# A minibinder for an NAD-binding protein from Halostella

A glutamine sat in the middle of this site, a polar amide among the hydrophobic side chains of a helix, with acidic residues off to the side. It belonged to our target, an NAD-binding protein from Halostella, or possibly one domain of it.

The target sequence: MGEALRPDVERGATTCVVGNDAVAVDLAERLAGQTTAVLVSPDADVVADADRRGLDARLADVTDPRALEDAGASAADVLVAGFRRDERNILLAQIAKTGFDTGTVVVRLDDPDLRDAFDDIGVETVCVTSVVADELAGRVM

The starting 82-residue minibinder: GSSKKYDGLTFEEYFELFKEKASKDPELAKLVEEKEDEIEEYLSPKDMRFLAKISDKLPPKDVKEILKILLEFLKEKEAAAQ

A model of the two together, with the target as the first chain:
Amino acid sequence: MGEALRPDVERGATTCVVGNDAVAVDLAERLAGQTTAVLVSPDADVVADADRRGLDARLADVTDPRALEDAGASAADVLVAGFRRDERNILLAQIAKTGFDTGTVVVRLDDPDLRDAFDDIGVETVCVTSVVADELAGRVM
Amino acid sequence: GSSKKYDGLTFEEYFELFKEKASKDPELAKLVEEKEDEIEEYLSPKDMRFLAKISDKLPPKDVKEILKILLEFLKEKEAAAQ
């Protein structure tokens, strides 16, 4: 176990993954093996699939911050804004950091030019386009 | 780098930057004019900086939707705290 900046986050923390695709579900499943993880999704089929996998999954209109709070997103120590739509993830990140005061926010992005939107609120970004291209390039080379 | 342009401004300065960008899209400009009192009441300098920055990077329709949702959320949070 490496030296962690937030050891309590690793042991008793709740991570909320917000999304509606296979990446969000797979991430929630991976995290559930390590910590308390909740998947919040606006897609009932996604929630049903996650439930069949034994995950804690909740249906919520993610454009409604009250619905996010009711689903438990506001209480999470870590929030992952994991949609495929960058503008959705950007809004979620702002709400989480400034409205919910979430300690750690991780933002999925497709467009690397959007990273600059976050330099003022202290979130971490993962550019899916870059990650996939790097992995594929490594397999070709 | 590019973040220097948005460092250390007042709410009013951020709002003017955002309004300048919003003026280029009639529907967004109309929303901003319609909601000006609420924007000034409920948005923090950090929220306004955020809006100014995303208006450079996102289509106006997405900025408009973000403004609507963010503003409604902050209004409700403020009402609950009172």

All the structures and effects here came from computer prediction, and real binding may differ.

The binder met the target through helix 3, helix 4 and the loop between them. Each trial swapped residues in the best binder so far, which we will call the parent.

## The connecting loop and the acidic edge

We began with L58K+E76K, which was predicted to bind far more weakly. Binder Leu58, in the loop, had rested against target Glu87 and Leu114, while Glu76 in helix 4 only grazed target Arg66. The variant could not be placed reliably. Losing a hydrophobic contact or putting lysine near arginine could each have hurt.

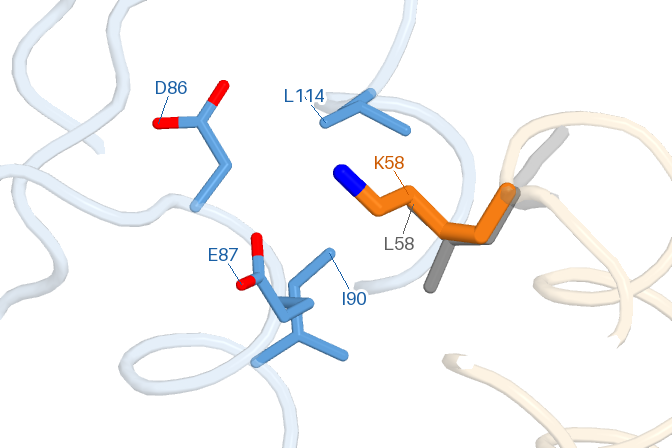
L58K laid onto the parent's pose near target Glu87 and Leu114, with the old side chain gray, the new one orange and target residues blue. Only one of the repeated predictions is pictured each time, with dashes for its possible hydrogen bonds; the text counts only contacts that most of the models share.

With D47Q+D62K, the modelled interaction got weaker. In helix 3, position 47 moved its hydrogen bond from target Gln94 to Thr98. In helix 4, Lys62 replaced a like-charge encounter with target Glu87 by a salt bridge, but came near the target's positive Arg85. One repulsion may have replaced another, though neither swap was isolated.

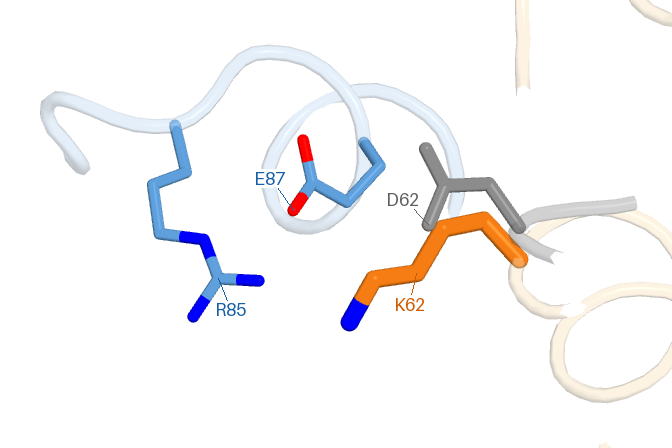
D62K beside target Arg85 and Glu87.

F50Y+L58F brought a predicted loss. In helix 3, binder Phe50 had lain against target Ile90 and Gln94; tyrosine kept the Gln94 contact and hydrogen-bonded to the Ile90 backbone. Phe58 spread onto target Asp86 and Ile90. These additions evidently did not pay, perhaps because partly burying a hydroxyl or an acid is costly.

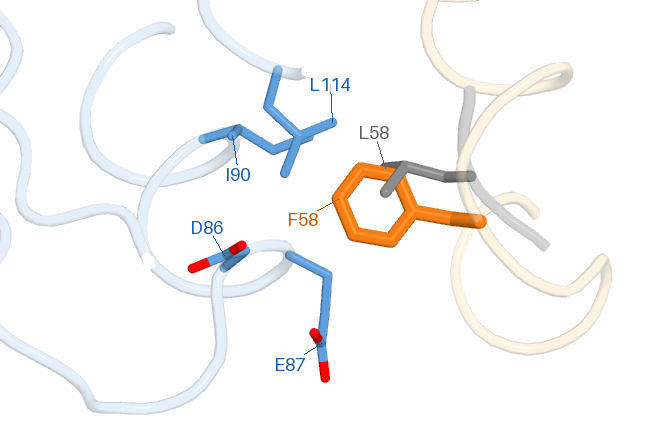
L58F among target Asp86, Glu87, Ile90 and Leu114.

S2N left predicted binding about the same. Binder Ser2, in the N-terminal loop, had only brushed target Asp116, and asparagine found no lasting partner.

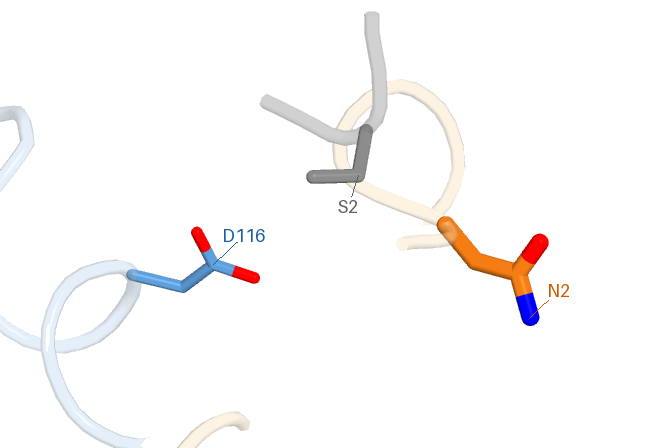
S2N near target Asp116.

D62M was predicted to be damaging. Methionine stayed against target Glu87 without the like charge, while binder Lys53 lost its salt bridge to target Asp119. Both replacements of Asp62 had now come with losses, so the aspartate may have offered something that offset the apparent repulsion.

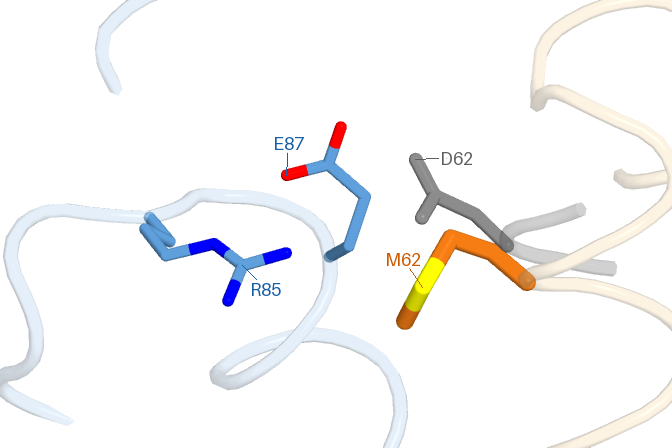
D62M beside target Arg85 and Glu87.

## The patch around target Pro65

F73K produced a large predicted loss. Binder Phe73, in helix 4, had nestled among target Pro65, Ile95, Gly99 and Phe100, and with lysine no dependable binding arrangement emerged. A charged, flexible chain was probably a poor substitute for a ring in this nonpolar hollow.

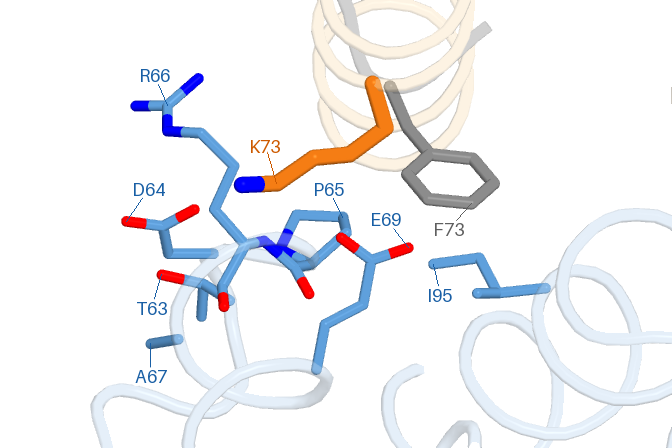
F73K overlaid on the parent's pose near target Pro65, Arg66, Glu69 and Ile95.

F73R was also predicted to bind far more weakly, and again the binder's placement was uncertain. Arginine has a flat end, but that end is charged and presumably could not replace the ring's hydrophobic contacts.

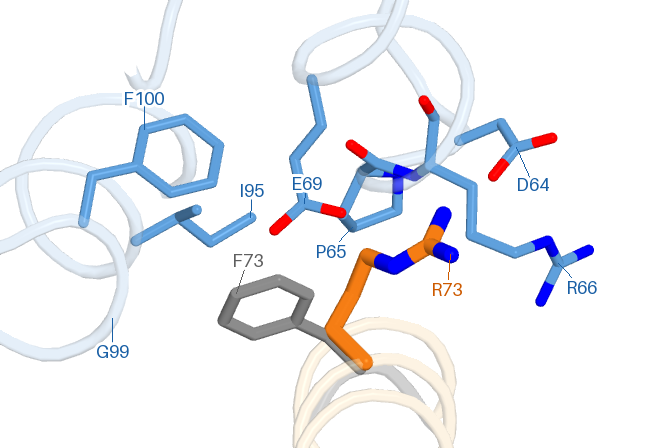
F73R overlaid on the parent's pose near target Pro65, Ile95, Gly99 and Phe100.

The modelled interaction weakened with I69V. Binder Ile69, a turn earlier in helix 4, had reached target Thr63, Pro65 and Leu91; the shorter valine missed Thr63. Although binder Phe50 picked up contacts elsewhere, isoleucine's extra carbon seemed to matter.

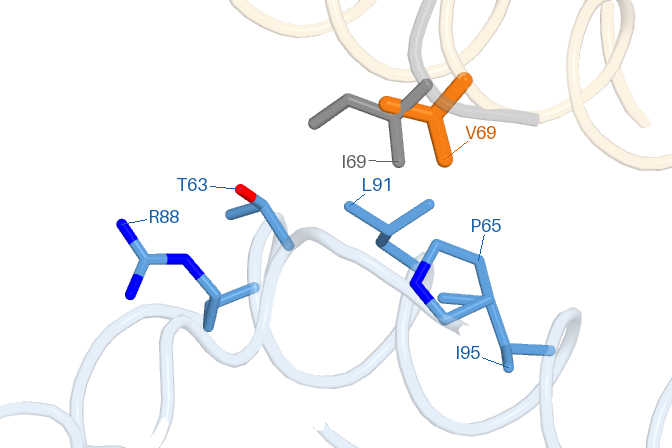
I69V beside target Thr63, Pro65 and Leu91.

## Helix 3 and the periphery

K75E gave a predicted gain and became the parent. Neither residue at this helix 4 position held a target contact. Elsewhere, binder Phe50 gained target Ala117 and Phe118, Asp47 switched its hydrogen bond from target Gln94 to Thr98, and Lys53 lost polar links to target Asp116 and Asp119. Any benefit was presumably indirect.

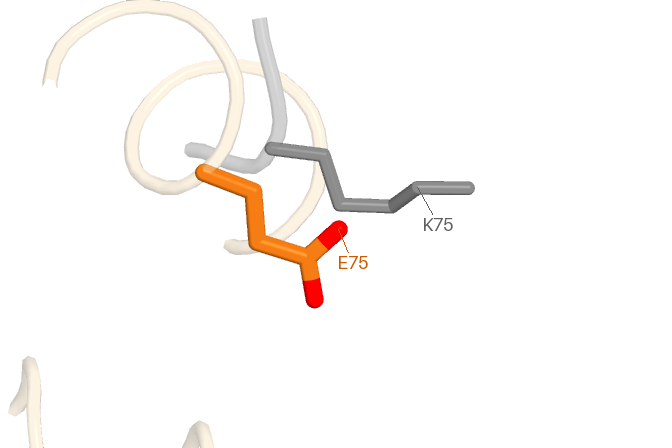
K75E, with no target residue close enough to draw.

G1N+D47M was predicted to bind more weakly. The binder's first residue lost its faint touch on target Asp116. Met47 merely skimmed target Gln94 and Thr98, where aspartate had hydrogen-bonded to Thr98. That lost bond was a plausible cause, but glutamine's earlier showing suggested that hydrogen bonding alone might not suffice, and both trials involved a second swap.

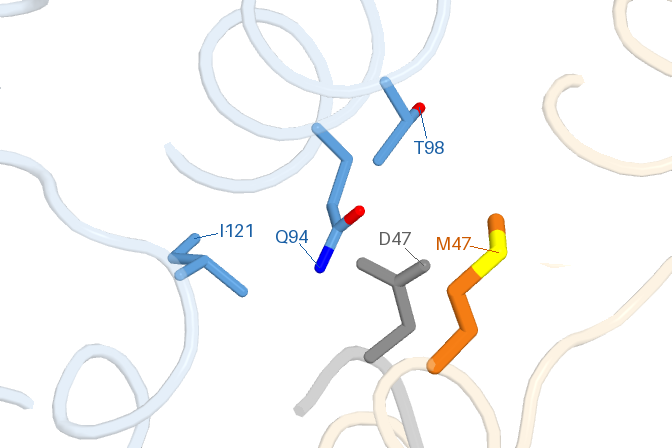
D47M near target Gln94, Thr98 and Ile121.

For L51Y, the modelled interaction got much stronger, and the swap was carried forward. Binder Leu51 in helix 3 had hardly reached target Gln94, whereas tyrosine hydrogen-bonded to it. A long ring tipped with a hydroxyl apparently suited an amide in hydrophobic surroundings, even though binder Asp47 lost its bond to target Thr98.

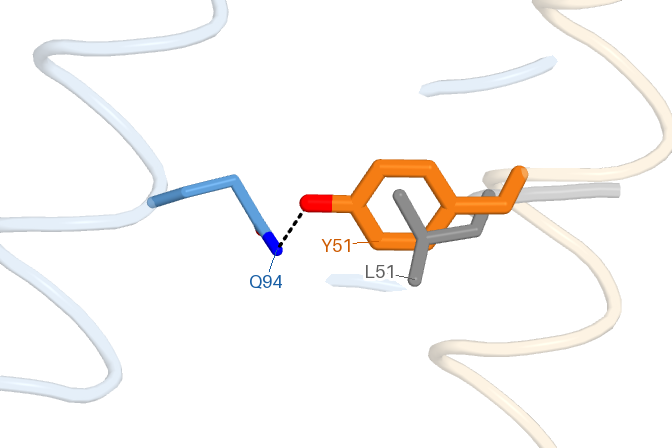
L51Y beside target Gln94.

S55A+E78K was predicted to be advantageous, and both swaps joined the parent. Neither position held a target contact before or after. Elsewhere, binder Lys57 gained a hydrogen bond to the backbone of target Asp113, and Leu70 reached target Ile95. Alanine may have steadied helix 3, or lysine in helix 4 may have suited the acidic target; the contacts did not settle it.

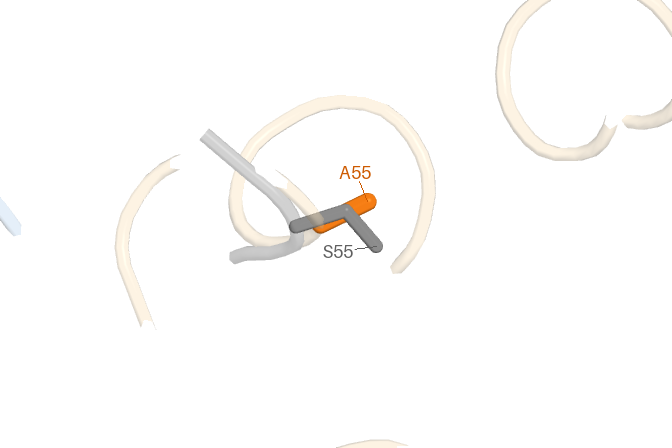
S55A, with no target residue within drawing range.

S3H made no appreciable predicted difference and was not kept. Neither serine nor histidine in this N-terminal loop position engaged the target steadily.

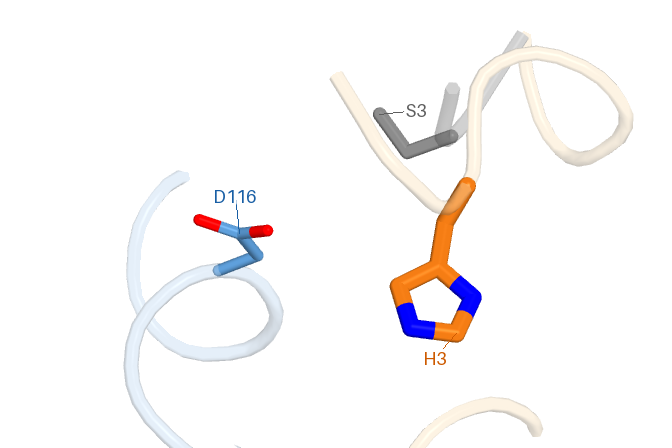
S3H near target Asp116.

## Helix 4 across the middle of the site

L70Y led to a predicted loss. Binder Leu70 had sat against target Gln94 and Ile95. Tyrosine kept Gln94 and hydrogen-bonded to target Thr98, but gave up Ile95, while binder Leu74 lost its contact with Thr98. The hydrogen bond seemed a poor trade for leucine's nonpolar fit.

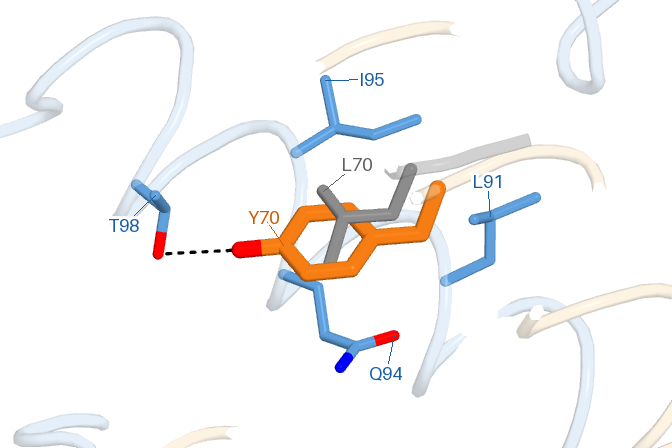
L70Y among target Leu91, Gln94, Ile95 and Thr98.

K46S+I66G was predicted to be tolerated, with no clear gain, so the parent stayed. Binder Lys46 in helix 3 had only skirted target Asp120 and Ile121, and serine made no steady contact. Ile66 had covered target Glu87, Ile90 and Leu91, whereas glycine just grazed Leu91 and Gln94. The binder shifted, and new contacts, including its Asp47 against target Thr98, may have compensated.

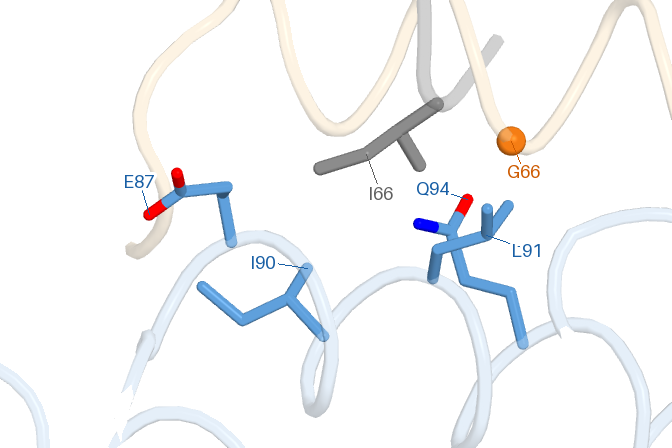
I66G near target Glu87, Ile90, Leu91 and Gln94.

With K57Y+F73N, the modelled interaction became far weaker. In the loop, Tyr57 lay against target Asp113 and Leu114 but lacked lysine's hydrogen bond to the Asp113 backbone. Asn73 retained only target Gly99 from the ring's broad footprint. The earlier swaps at 73 made it the likelier culprit, though Tyr57 could have contributed.

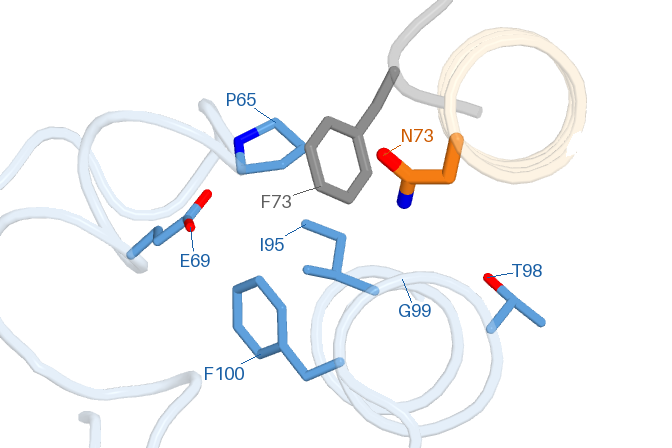
F73N among target Pro65, Glu69, Ile95, Gly99 and Phe100.

L70N was predicted to be severely damaging. Asparagine hydrogen-bonded to target Thr98 but abandoned Gln94 and Ile95, and binder Tyr51 stopped lying against Gln94. Like tyrosine, it gained that bond and lost Ile95; being small and polar, it probably left more of the surface uncovered.

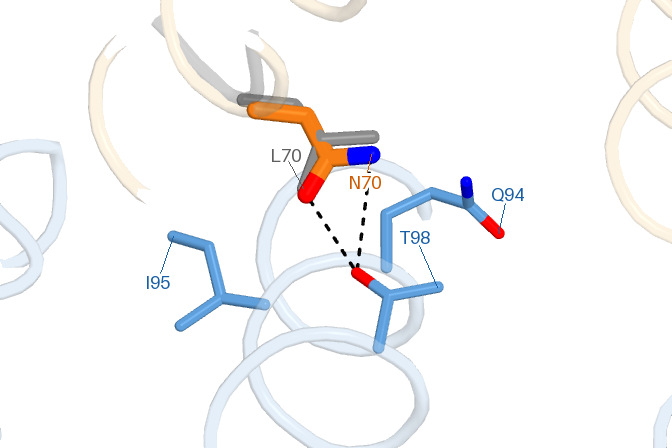
L70N beside target Gln94, Ile95 and Thr98.

## The whole interface

The best design carried L51Y+S55A+K75E+E78K. It had a confidently modelled interface and was predicted to bind far more tightly than the starting binder.

Its sequence: GSSKKYDGLTFEEYFELFKEKASKDPELAKLVEEKEDEIEEYLSPKDMRFYAKIADKLPPKDVKEILKILLEFLEEKKAAAQ

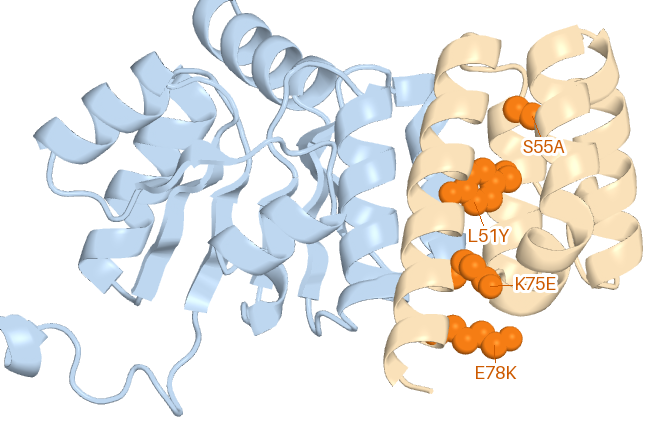
The final complex, with the target pale blue, the binder pale orange and side chains that differ from the start as orange spheres.

What did this target want? The predictions favored a hydrophobic face on binder helix 4: phenylalanine at 73 against target Pro65, Ile95 and Phe100, leucine at 70 against Gln94 and Ile95, and isoleucine at 69 against Pro65 and Leu91. On helix 3, they favored tyrosine at 51 to hydrogen-bond with target Gln94, beside Phe50 covering target Ile90, Ala117, Phe118 and Ile121.

At the rim, the final model paired binder Arg49 and Lys53 with target Asp120, and binder Glu76 with target Arg66, although these bridges were never tested alone. The binder's N-terminal positions 2 and 3 seemed permissive, as did 66 alongside K46S, with a shift in pose.

The predictions argued against charged or small polar residues at 73, shortening Ile69, and trading Leu70's fit for a hydrogen bond. They also favored keeping Asp62 despite its acidic neighbor and, less certainly, Asp47 and Leu58.